The starting design was a helical minibinder of 93 residues, modelled against the competence protein ComGF from Facklamia.

Target sequence: MNKNRLENHKWQTKLNEALIYQVVFEDEVAFFQLNEENFLEKAQQNLKPTSLEVSDLLTEHKEQLNFTARYHIEGNHINLIQSIHTAKQYEISFEGPKVTLISADGSEIVLERVKR

Starting binder sequence: SVEFKIEIVREELQEFLELIREAEEKGKDPELKKLKKEFKSALFEFIPFIFEYEDLVKAGVDVYSEEVEERIKDLLDRLLELEEELVEIFEEL

Predicted complex (target, then binder):
Amino acid sequence: MNKNRLENHKWQTKLNEALIYQVVFEDEVAFFQLNEENFLEKAQQNLKPTSLEVSDLLTEHKEQLNFTARYHIEGNHINLIQSIHTAKQYEISFEGPKVTLISADGSEIVLERVKR
Amino acid sequence: SVEFKIEIVREELQEFLELIREAEEKGKDPELKKLKKEFKSALFEFIPFIFEYEDLVKAGVDVYSEEVEERIKDLLDRLLELEEELVEIFEEL
């Protein structure tokens, strides 16, 4: 039940103002894709009025803040594993189109369903 | 302080952008390829750090101390090294 609910939808999570990700759970891999347009907008705003556009310097590479994590769902818990040092277990809490992943240390990942 | 180092890093990134554009105008594009890649990496580290820091400050969480200071210091050190390399490109002109 929890596995199907996560895997059947596309999600969005906002880690901060510059890091907005779309998230897809498929075949035990969670894909986190950065909203690059938003990131570049925030970068340009933070570098203030230069005559140069940050986007011109960033267009050539796919060296991105995109990442993947393996996931494993056991009942109402999900393990997210990016590496040996970034593995963490979360409790899954559904609230309508919103899913909150809550770890034992109180950190949260909030997933909001993307309508398509 | 972290805020002071953030402002220094912002200024160095702005200067780096201007130097890159100036070197491009002088036809040094091939020599800039590595530096542009490293600048992009530095930017991808700095921008999220700013928003992480601001979120912690807004939440009233006492901002941390050695780990946060070390992150911004390492970024600044790396930018200063890249800037030295970029300046050498101009000295060959």

The binder's second helix supplied most of the interface, laying L43, F44, I47, P48 and F51 across a largely hydrophobic surface that included target F39, A43, L47, L58 and L65. Its first helix ran alongside, with R10 and Q14 hydrogen-bonded to the backbone of target N46 and L47, respectively. All structures and binding changes described here came from computation, not experiment.

## Round 1: L17->M and P48->M

Binder L17 rested on target L57, and P48 on target L19 and F39. Replacing both with methionine was predicted to stabilize the complex, and the variant became the running best. The pose shifted, bringing M17 to target L52 and M48 to target F39 and L65. Removing a proline may have relieved strain in the second helix, although neither mutation was tested alone.

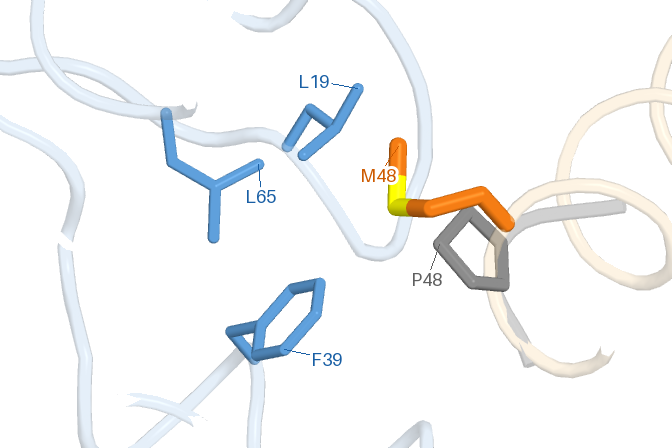
P48->M near target L19, F39 and L65, with the old binder laid onto the new pose, the old side chain gray, the new one orange and target residues blue. Here and below, any dashes link polar atoms that lie close in one sampled model; only those that persist from model to model count as bonds in the text.

## Round 2: L13->M and F51->M

Binder L13 only grazed target L52, whereas F51 lay against target A18, F39, K42 and A43. Predicted affinity decreased, and the pair was dropped. The variant could not be placed reliably, perhaps because a flexible methionine was a poor substitute for the broad ring at position 51.

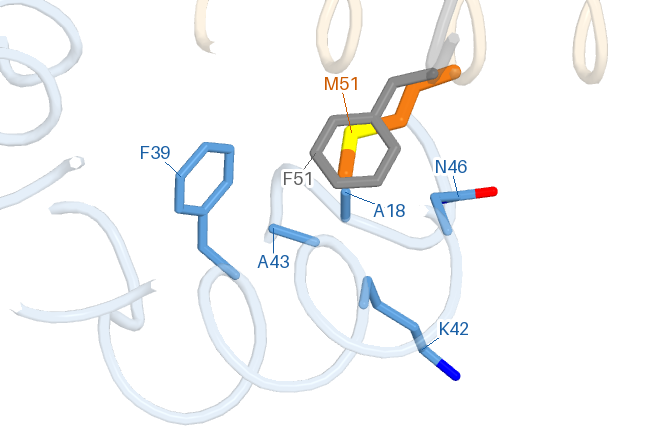
F51->M with target A18, F39, K42, A43 and N46.

## Round 3: R10->D and K37->R

Binder R10 hydrogen-bonded to the backbone of target N46 and touched target L47 and the similarly charged K48. Binder K37 had no lasting contact. The pair was predicted to destabilize the complex greatly and was discarded. No dependable pose emerged. Aspartate might have complemented target K48, but it is short and cannot donate arginine's hydrogen bond, a plausible source of the loss.

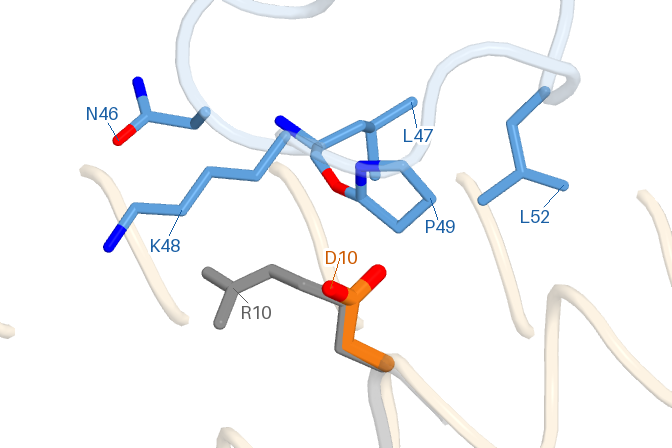
R10->D near target N46, L47 and K48, with the variant laid onto the earlier pose.

## Round 4: F44->S and F51->M

Binder F44 sat against target L57, H61 and L65, while F51 covered the patch around target F39. Predicted affinity decreased sharply, so the running best stood. The binding mode became uncertain. The drop exceeded that of round 2, which shared F51->M, suggesting that a small, polar serine could not replace the ring at position 44.

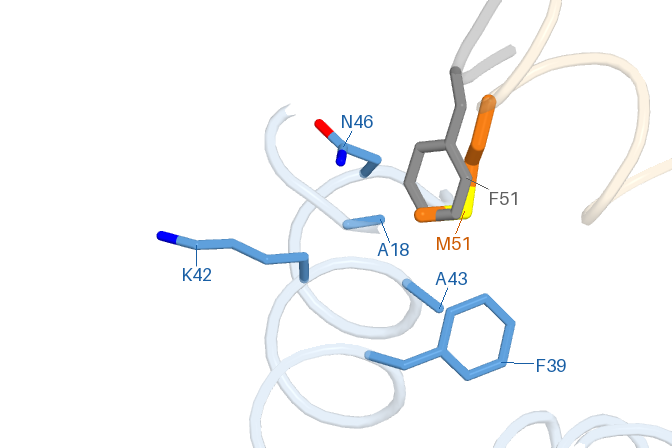
F51->M among target A18, F39, K42, A43 and N46.

## Round 5: L13->W and R21->T

Both positions in the first helix were peripheral, with L13 brushing target L52 and R21 brushing target S51. The mutations were predicted to destabilize the complex and were not kept. W13 settled against target L47, and T21 made no consistent contact. These contacts did not explain the decline, though threonine generally suits a helix less well than arginine.

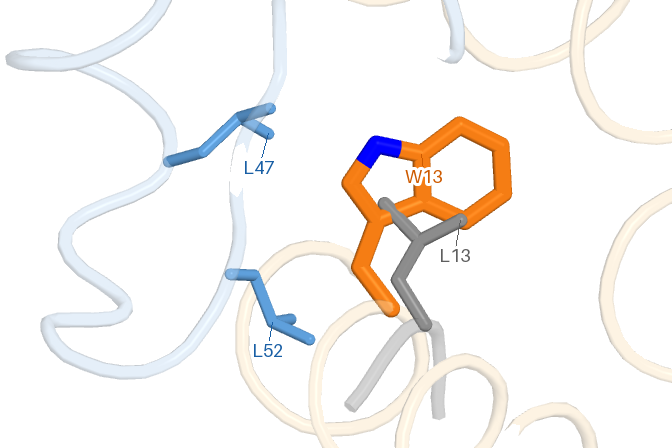
L13->W beside target L47 and L52.

## Round 6: I6->L and S41->D

Binder I6 had no persistent target contact, and S41 just reached target H61. Predicted affinity increased, and both mutations entered the running best. L6 remained off the interface, while D41 formed a hydrogen bond to target H61. Elsewhere, binder Q14 bonded to the backbone of target S51, and binder F39 met target L57. A carboxylate is a good partner for histidine and probably helped, but leucine may also have steadied the first helix.

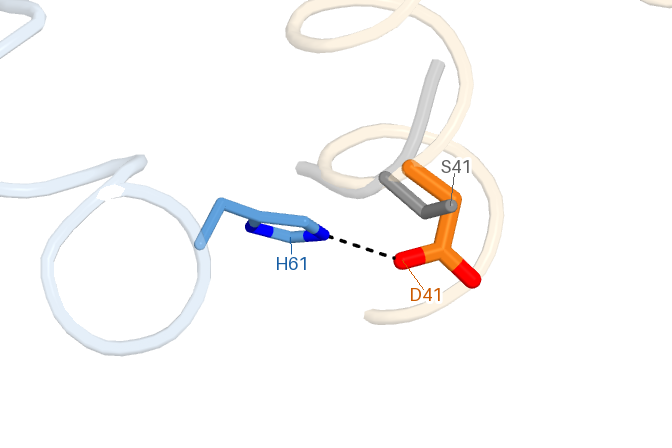
S41->D beside target H61.

## Round 7: L43->V and F90->V

Binder L43 nestled among target L47, L57 and L58, while F90, in the third helix, had no regular contact with the target. The two valines were predicted to stabilize the complex and were carried forward. V43 retained target L57 and L58 but gave up L47, and V90 stayed clear of the interface. A smaller hydrophobic residue may have fitted better among the leucines, although an indirect effect of V90 remained possible.

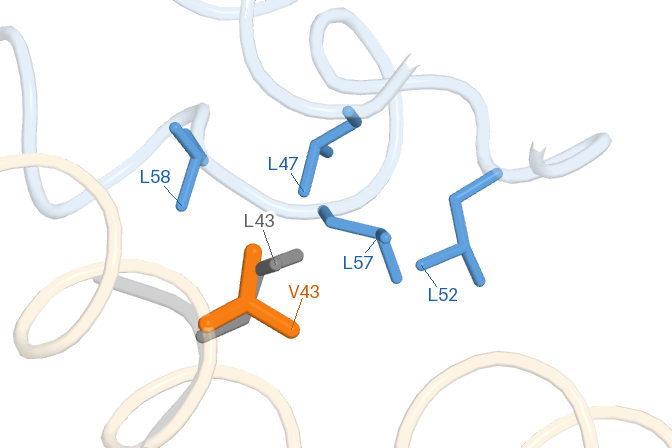
L43->V with target L47, L52, L57 and L58.

## Round 8: F39->V and F51->W

Binder F39 leaned on target L52 and L57, and F51 still occupied the patch of target A18, F39, K42 and A43. A large decrease in predicted affinity followed, and the variant was set aside. Its placement was unreliable. Valine may have fallen short of the leucines, or tryptophan may have crowded a site suited to phenylalanine.

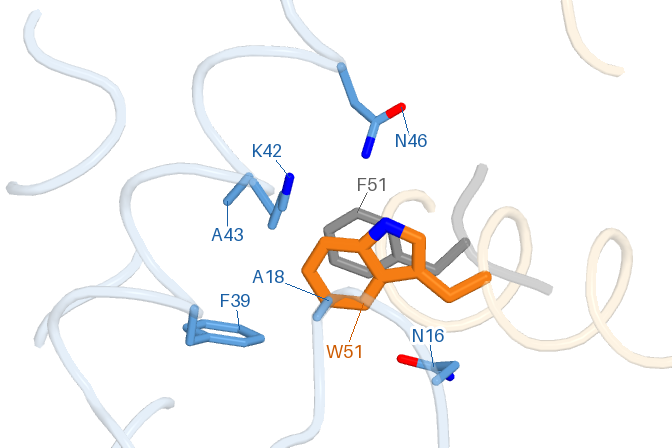
F51->W near target A18, F39, K42 and A43.

## Round 9: K40->L and V43->Y

Binder K40 lay along target L57, and V43 touched target L57 and L58. Together the mutations were predicted to destabilize the complex severely, leaving the running best unchanged. No trustworthy pose was obtained. Tyrosine was plausibly too bulky for a position that had accommodated leucine and valine, though the loss of K40 could also have mattered.

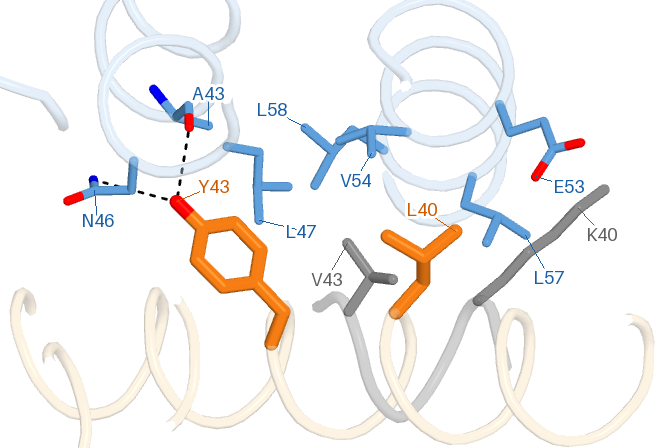
V43->Y and K40->L near target L47, V54, L57 and L58.

## Round 10: F39->Y and F44->W

Binder F39 contacted target L52 and L57, and F44 contacted target L58, H61 and L65. With both rings enlarged, predicted affinity decreased steeply, and neither mutation was retained. W44 added target F39 and L57 to its partners, but Y39 kept only target L52. Binder D41 also lost its hydrogen bond to target H61, and V43 left target L58. The larger rings may have disturbed their neighbors' fit, outweighing the extra contact.

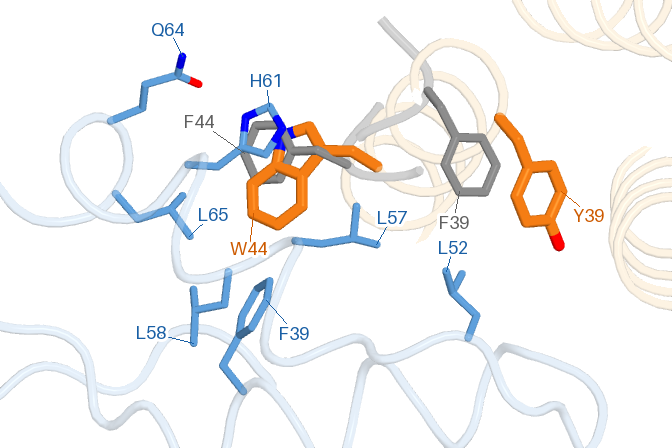
F44->W and F39->Y with target F39, L52, L57, L58, H61 and L65.

## Round 11: L13->V

Binder L13 made only glancing contact with target L47 and L52. This single mutation was predicted to destabilize the complex and was rejected. V13 still skimmed target L47, and binder E7 gained a salt bridge to target K48. However, binder Q14 lost its hydrogen bonds to target S51, and binder F39 parted from target L52. Since the variants carrying methionine or tryptophan here had also declined, leucine may have been the best shape for positioning these neighbors.

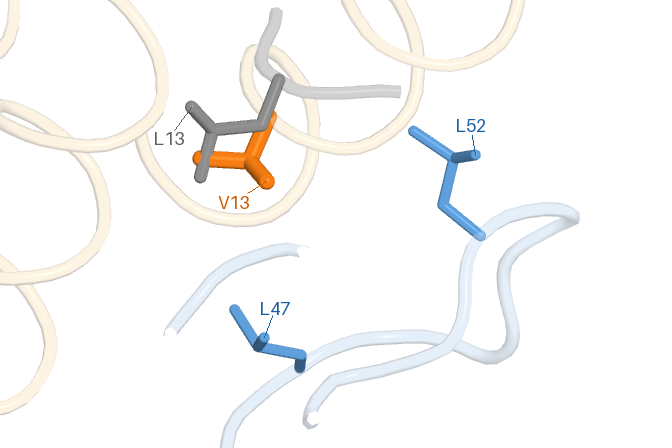
L13->V beside target L47 and L52.

## Round 12: K40->W

Binder K40 rested against target L57. Predicted affinity decreased with tryptophan, so lysine stayed. W40 lay on target L52 instead, binder F39 lost target L57, and binder V43 and F44 both lost target L58. Binder D41 also came near the like charge of target E60. The bulky ring appeared to shift the second helix away from its favored packing.

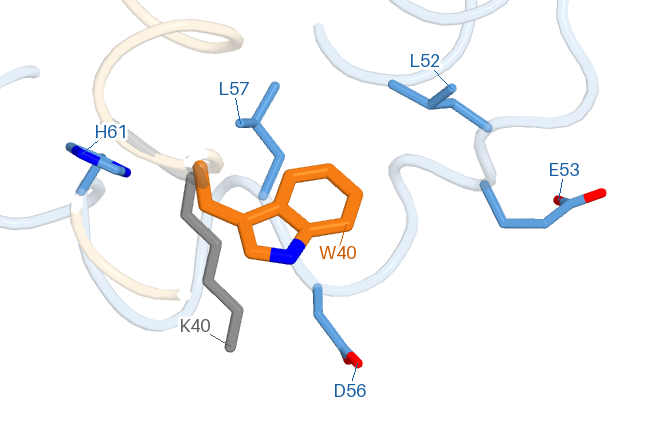
K40->W near target L52, E53, D56, L57 and H61.

## Round 13: V43->K and M48->E

Binder V43 faced target L57 and L58, and M48 faced target F39 and L65. The charged pair was predicted to destabilize the complex greatly and went no further. The variant had no well-defined position on the target. Both mutations placed a charge against a nonpolar surface, where shedding water would probably have been costly.

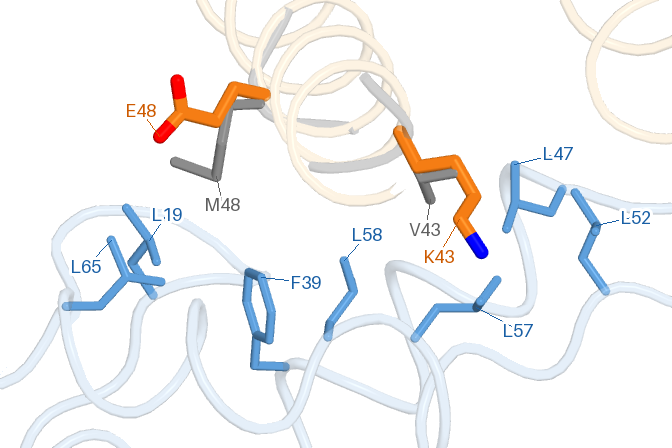
V43->K and M48->E near target F39, L57, L58 and L65, with the variant laid onto the earlier pose.

## Round 14: E38->Q

Binder E38, in the second helix, had no sustained contact with the target. Predicted affinity was essentially unchanged, and the running best kept its glutamate. Q38 likewise stayed out of contact, suggesting that this charge mattered little.

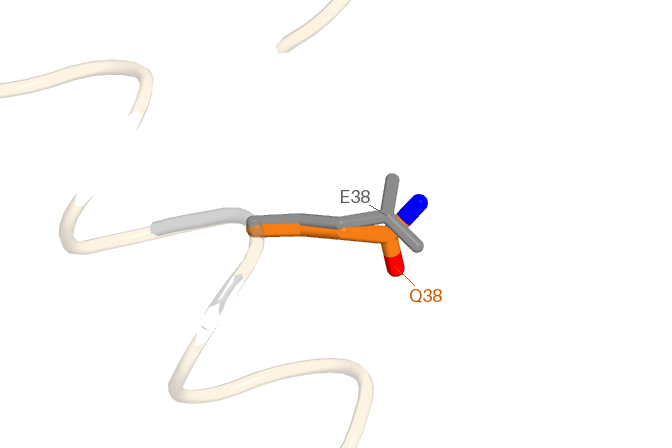
E38->Q, with no target residue close enough to be drawn.

## Round 15: R10->Y and K40->R

Binder R10 bonded to the backbone of target N46 and touched target L47, while K40 lay on target L57. Predicted affinity decreased substantially, and the pair was abandoned. Y10 preserved the hydrogen bond and additionally reached target P49 and T50, and R40 added a salt bridge to target E60. Yet binder Q14, F39 and V43 lost their packing against target T50, L52 and L58, respectively. The new interactions may have come at the expense of the established fit.

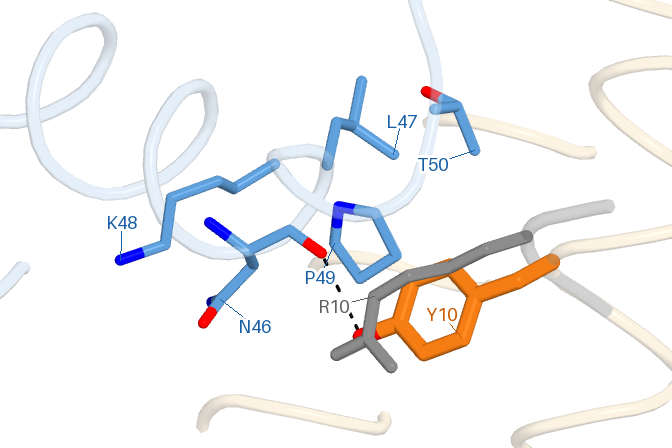
R10->Y with target N46, L47, K48, P49 and T50.

## Round 16: I50->N

Binder I50 pressed against target N46. Asparagine was predicted to stabilize the complex, and this variant became the running best. N50 kept the contact, while binder K58 gained a salt bridge to target E17. An amide probably suited its polar neighbor better than isoleucine had, although no hydrogen bond between them was seen.

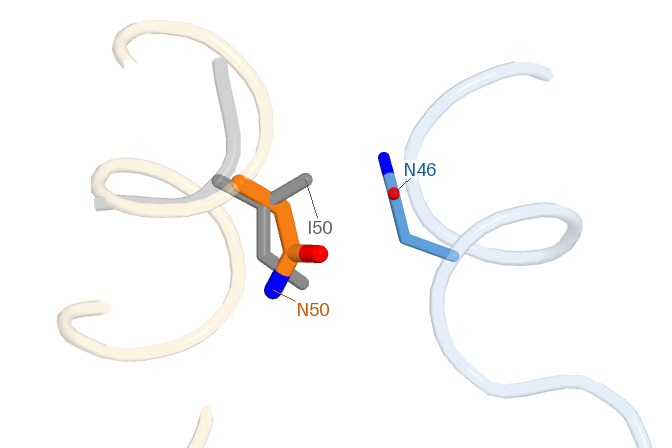
I50->N beside target N46.

## The resulting design

The best design overall carried I6->L, L17->M, S41->D, L43->V, P48->M, I50->N and F90->V. Its interface was modelled with confidence, and its predicted affinity was far higher than at the start.

Final binder sequence: SVEFKLEIVREELQEFMELIREAEEKGKDPELKKLKKEFKDAVFEFIMFNFEYEDLVKAGVDVYSEEVEERIKDLLDRLLELEEELVEIVEEL

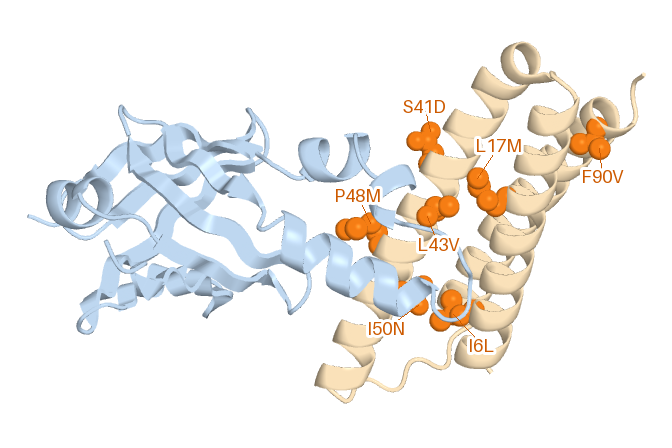
The whole final complex, with the target pale blue, the binder pale orange and side chains that differ from the start as orange spheres.

The predictions favored a closely fitted hydrophobic center on the binder's second helix, though paired mutations left many individual contributions uncertain. Phenylalanine was preferred at binder position 39 against target L52 and L57, at 44 against target L58, H61 and L65, and at 51 against target A18, F39, K42 and A43. Binder F46 and I47 covered target L47. A compact valine at 43 and methionines at 17 and 48 completed the surface, with leucine retained at 13 and lysine at 40.

Around that center, the predictions favored polar partners: binder R10 for the backbone of target N46, N50 beside that same residue, Q14 for target S51, D41 for target H61, and D55 and K58 for target N16 and E17. They argued against charges at binder positions 43 and 48, against shrinking or enlarging the phenylalanines at 39, 44 and 51, and against bulkier residues at 10, 40 or 43 that could disturb the existing packing.